The target is Baculoviral IAP repeat-containing protein 5.2-like, from Petromyzontidae.

Target sequence: MAMGVLSLREFATGAEFYEESRRAESFAASARDGGWDPAQMAAAGFVCLEQQQPGVDVTARCFFCLLEVRGWISGDDPRQVHALRSPACAFLALRTPYAILPVEEFLRLELQRAHNYVREMERRFLHEFMDSAATVRLHMERFIR

Starting binder sequence: MDKEAAREFLELLKDLQENSDDLSPEEEEYAQSLIDATEAYLDGGDGSAIYEVVENYIRARRR

All structures and binding outcomes here are predicted from modeled complexes, not measured.

## Variant 1: I50V, Y51F, R61L

In the binder's third helix, I50 contacts target L107, and R61 grazes target T13, E16 and R22. Binder Y51 lies against target Y98, A99, V103 and F106 and hydrogen-bonds to the backbone of Y98 and L101.

Together, the mutations probably improve binding, and this becomes the working design. V50 and F51 both meet target V103 and F106, while L61 rests against T13 and E16. Better nonpolar packing may outweigh the lost hydrogen bonds, though no single mutation can be credited.

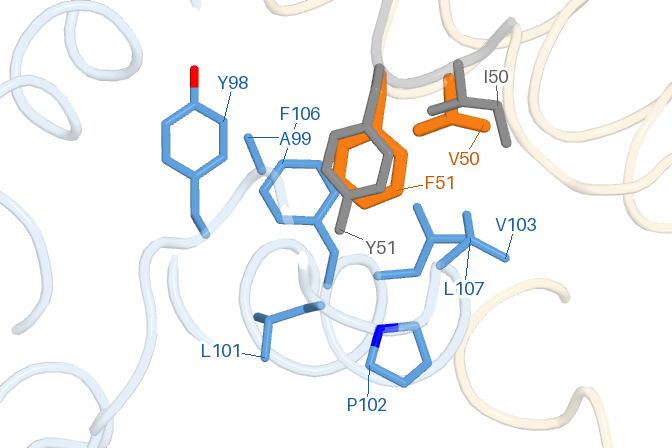
Y51F and I50V near target A99, V103 and F106, with old side chains gray, new ones orange and target residues blue. Dashes in these pictures mark polar contacts in a single prediction; the discussion ignores those that don't recur across predictions.

## Variant 2: M1H, Q17I, D22Y

Binder M1 touches target E104, Q17 skims target L8, and the loop residue D22 has a backbone hydrogen bond with target R9.

The interface is plausibly as stable as before, and the working design stays. I17 remains marginal, and H1 and Y22 make no lasting contact, suggesting that the lost interactions contribute little.

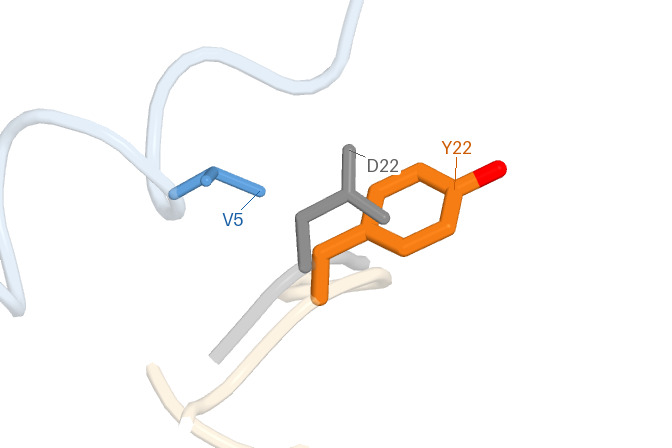
D22Y beside target V5.

## Variant 3: A6I, N19H

In the binder's first helix, A6 grazes target E104 and L107, and N19 grazes target M1, G4 and V5.

This pair is predicted to reduce affinity and is dropped. I6 gains contact with target E104 and L107, and H19 with V5, but binder E4 and A5 lose their backbone hydrogen bonds to E104. Added bulk may disturb the start of the helix.

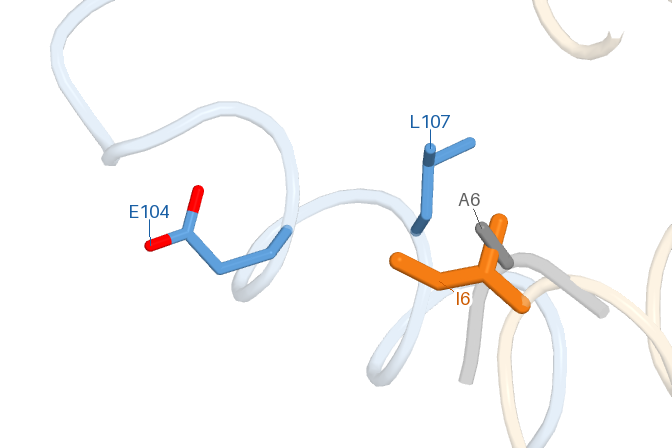
A6I beside target E104 and L107.

## Variant 4: L12M, V50D

Binder L12 contacts target A114, and V50 sits against target V103 and F106.

Predicted affinity falls sharply, and the variant is discarded. M12 also reaches target H115, but D50 scarcely meets V103, the binder shifts, and its backbone hydrogen bonds to E104 disappear. The likely cost is placing a carboxylate against a hydrophobic patch.

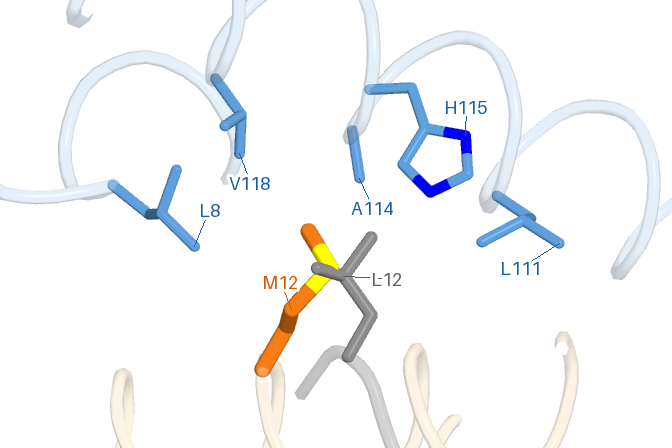
L12M among target L111, A114 and H115.

## Variant 5: M1H, L13Y, Y41R

Binder M1 touches target E104, and L13 brushes target F11. Y41, in the binder's second helix, covers target V103 and L107 and hydrogen-bonds to E104.

Modeled binding deteriorates greatly, so none is kept. H1 disengages, Y13 meets target F11, and R41 forms a salt bridge with E104 but leaves V103 and L107. A charge pair may be a poor substitute for the ring's packing, although L13Y could also contribute.

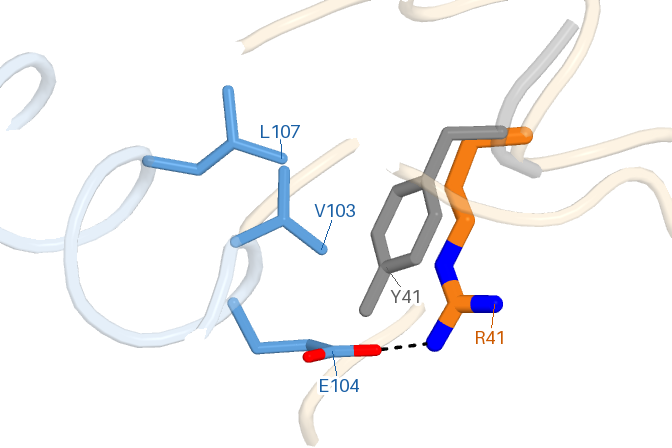
Y41R beside target V103, E104 and L107.

## Variant 6: D22Y, Y57V

Binder D22 has its backbone hydrogen bond with target R9, and Y57 lies against target A12.

The result is weaker predicted binding, and the working design stands. Neither new residue holds a contact, and binder L12 loses target A114. Since D22Y was tolerated in variant 2, suspicion falls on valine, which is short and poorly suited to helices.

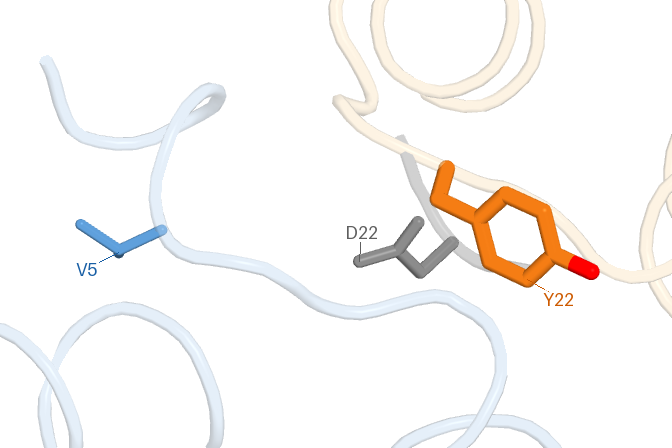
D22Y next to target V5.

## Variant 7: K3Y, A5H

Binder K3 only grazes target E104, while A5 touches target R108 and has a backbone hydrogen bond with E104.

These mutations probably impair binding and are dropped. Y3 and H5 keep the same contacts, so the contacts do not explain the decline.

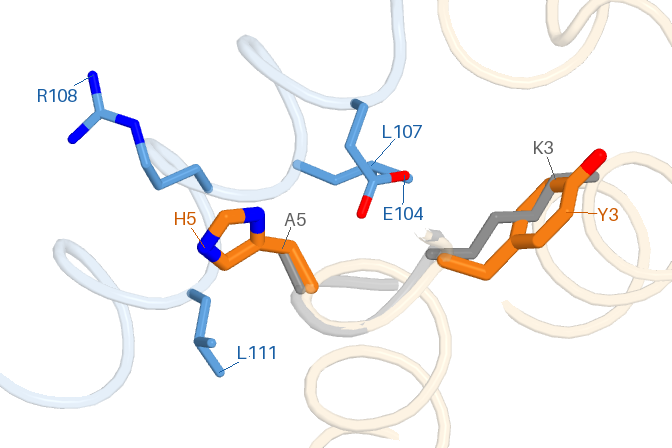
A5H and K3Y near target E104 and R108.

## Variant 8: A5D, E27W, V54I

Binder A5 adjoins target E104 and R108, E27 forms a salt bridge with target R9, and V54 contacts target F106.

The interface is plausibly far less stable, and the variant is rejected. It cannot be placed reliably on the target, so its contacts are unknown. Repulsion between D5 and target E104, or loss of the salt bridge, could be responsible.

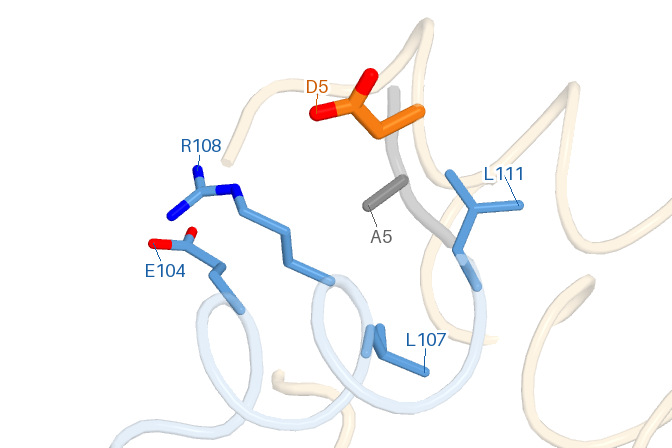
A5D near target E104 and R108.

## Variant 9: E4Y, F9L, R62S

Binder E4 has a backbone hydrogen bond with target E104, and F9 contacts target F11, L107, E110 and L111. Binder R62 lies against the similarly charged target R22.

The combination is predicted to reduce affinity and is not retained. Y4 keeps the hydrogen bond, S62 largely withdraws from target R22, and L9 no longer reaches F11. Lost aromatic packing may outweigh any relief of repulsion.

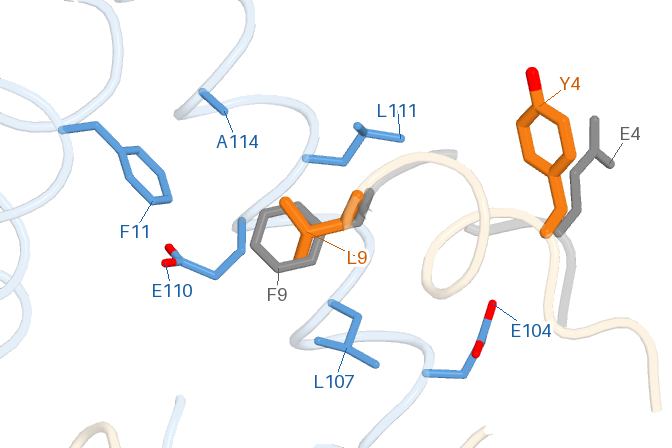
F9L and E4Y near target F11, E104, L107 and L111.

## Variant 10: L23Q, F51V

The binder's loop residue L23 touches target L8, and F51 contacts target A99, V103 and F106.

Predicted affinity stays level, and the working design is unchanged. Q23 still meets target L8, while V51 keeps only A99. New contacts from binder V50 to target L107, and from binder E55 and I58 to target Y98, may compensate for the missing ring.

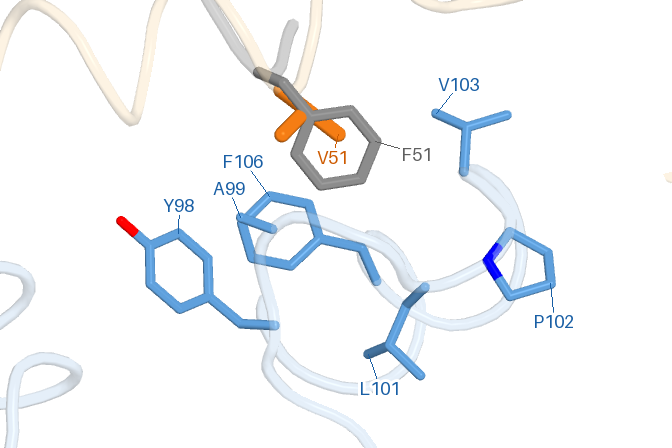
F51V near target A99, V103 and F106.

## Variant 11: E8Y, F9M, Y30H

Binder E8 rests on target L111, F9 spans target F11, L107, E110 and L111, and Y30 covers target A12.

Modeled binding deteriorates severely, and the mutations are discarded. No dependable binding arrangement emerges. Replacing two large aromatic side chains at once may remove too much packing, but the cause is unresolved.

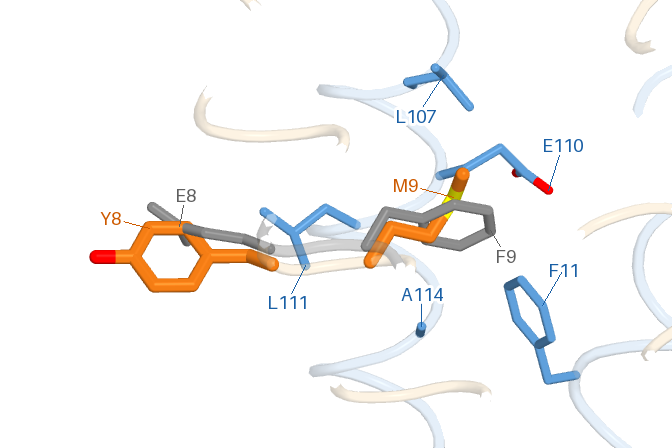
F9M and E8Y, overlaid on the earlier design's pose, near target F11, L107 and L111.

## Variant 12: L13M, N19W, Y30L

Binder L13 brushes target F11, N19 skims target M1, G4 and V5, and Y30 covers target A12.

This set gives much weaker predicted binding and is dropped. M13 meets target F11, W19 has no stable partner, L30 still touches A12, and binder L61 loses target T13. These modest changes hardly explain the decline, though Y30 is again among the residues replaced.

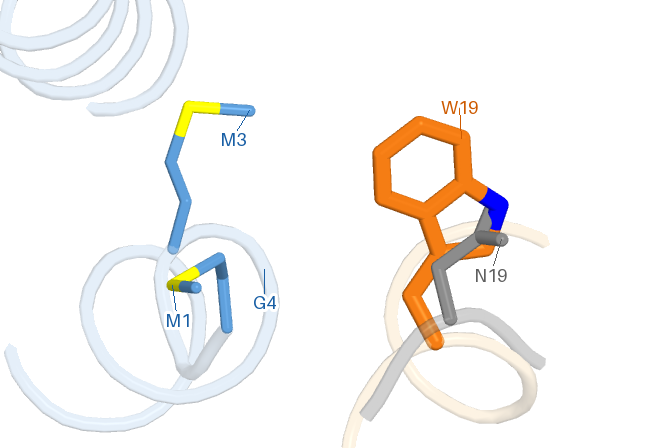
N19W near target M1, M3 and G4.

## Variant 13: M1I, Y57R

Binder M1 touches target E104, and Y57 lies against target A12.

The mutations probably make no difference to binding and are not adopted. I1 disengages, and R57 only grazes target A12 and T13. Position 57 evidently can do without a ring, perhaps because arginine suits a helix better than valine does.

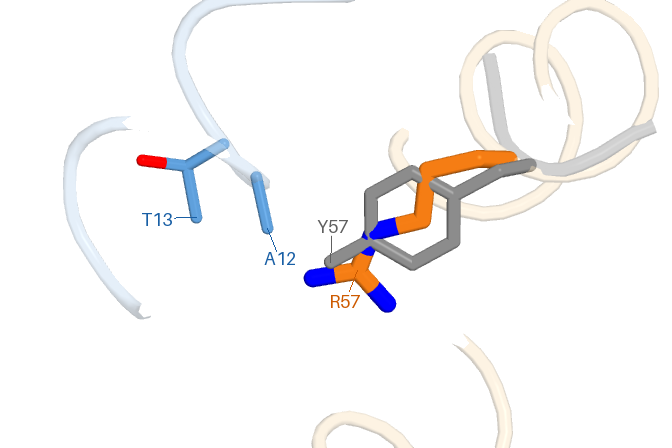
Y57R beside target A12 and T13.

## Variant 14: L23V, Y30A

Binder L23 touches target L8, and Y30 covers target A12.

The interface is plausibly much less stable, so the working design stands. Both smaller residues lose their contacts, binder D22 loses its hydrogen bond with target R9, and binder V50 leaves target V103. Every variant replacing Y30 fares much worse, suggesting that this tyrosine supports the interface or the binder's fold, though it is never changed alone.

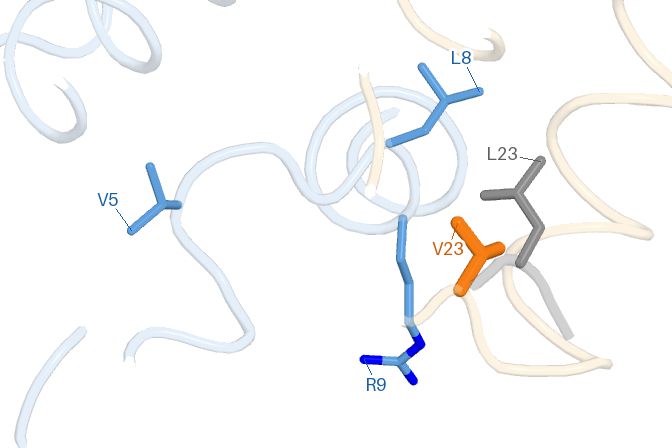
L23V near target V5, L8 and R9.

## Variant 15: Q17H, Y57H

Binder Q17 skims target L8, and Y57 lies against target A12.

This pair is predicted to enhance affinity and becomes the working design. H17 stays marginal, whereas H57 keeps the contact with target A12 and adds a hydrogen bond to its backbone. That bond is the likeliest source of the gain, although Q17H is not tested separately.

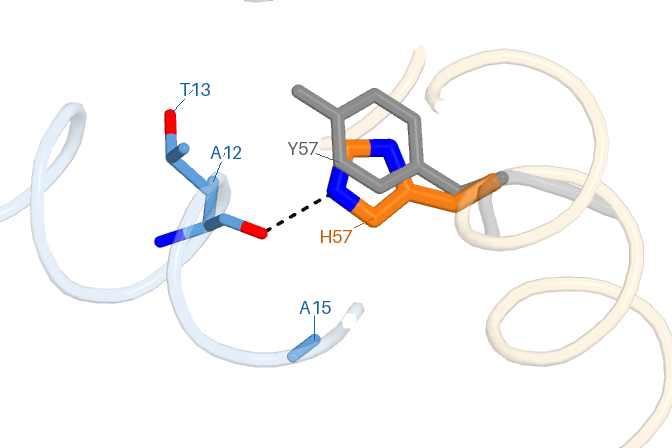
Y57H beside target A12, T13 and A15.

## Variant 16: L16I, L23V

In the updated working design, binder L16 contacts target V118, and L23 touches target L8.

Predicted affinity stays level, and neither mutation is carried forward. I16 reaches both target L8 and V118, and V23 retains L8. Binder S20 gains a hydrogen bond to that residue's backbone, perhaps offsetting the one lost between binder D22 and target R9. Tolerance of L23V here points further toward Y30A as the problem in variant 14.

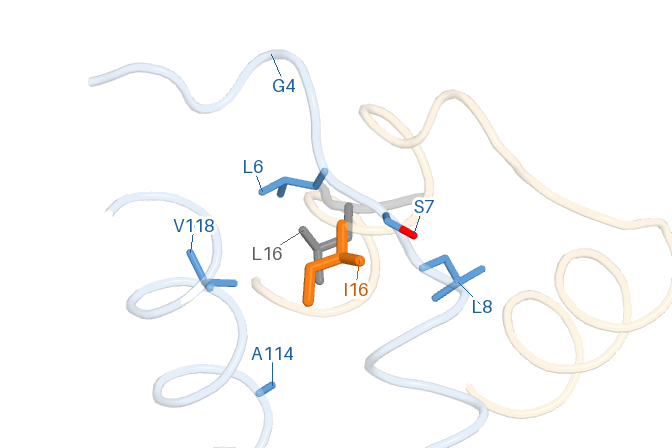
L16I near target L8, A114 and V118.

## Variant 17: E27Q, Y41S, E55M

Binder E27 pairs with target R9, Y41 engages target V103, E104 and L107, and E55 grazes target Y98 and A99.

Modeled binding deteriorates sharply, and the variant is rejected. Q27 touches target R9 without a salt bridge, S41 loses contact, and M55 meets F106. The binder shifts, and its E4 and A5 lose their hydrogen bonds to target E104. Removing two polar anchors and the tyrosine's packing probably outweighs the new contacts.

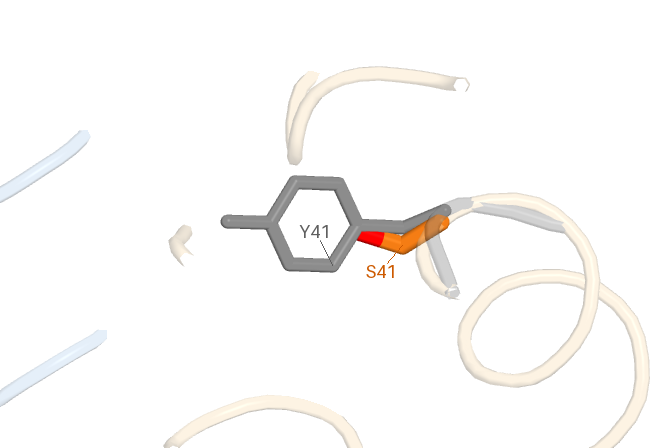
Y41S, with the old binder overlaid on the new pose and no target residue near enough to draw.

## Final design and target preferences

The best design is variant 15, which carries Q17H, I50V, Y51F, Y57H and R61L. It has a confidently modeled interface and is predicted to bind better than the starting binder.

Final sequence: MDKEAAREFLELLKDLHENSDDLSPEEEEYAQSLIDATEAYLDGGDGSAVFEVVENHIRALRR

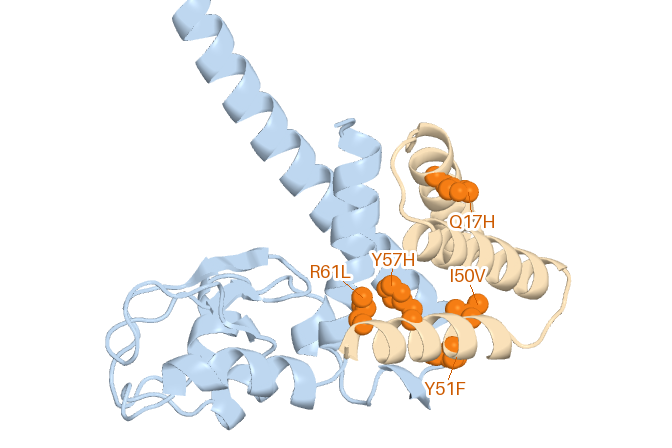
The final complex, with the target pale blue, the binder pale orange and side chains that differ from the start as orange spheres.

The predictions favor hydrophobic coverage of target F11, V103, F106, L107 and L111. The binder supplies this with aromatic F9 and Y41 and nonpolar residues at 50, 51 and 54, although 51 can be smaller. At target A12, they favor tyrosine at binder position 30 and a histidine at 57 that can hydrogen-bond to the backbone, with leucine at 61 against neighboring T13 and E16.

The favored polar anchors are binder E27 opposite target R9, and hydrogen bonds to target E104 from binder Y41 and through the backbone at positions 4 and 5. Binder positions 1, 17, 22 and 23 appear more permissive.

Because mutations are always combined, the cautions are inferences. The predictions argue against charge at binder position 50, larger residues at 5 and 6, valine at 57, and replacing F9, E27, Y30 or Y41.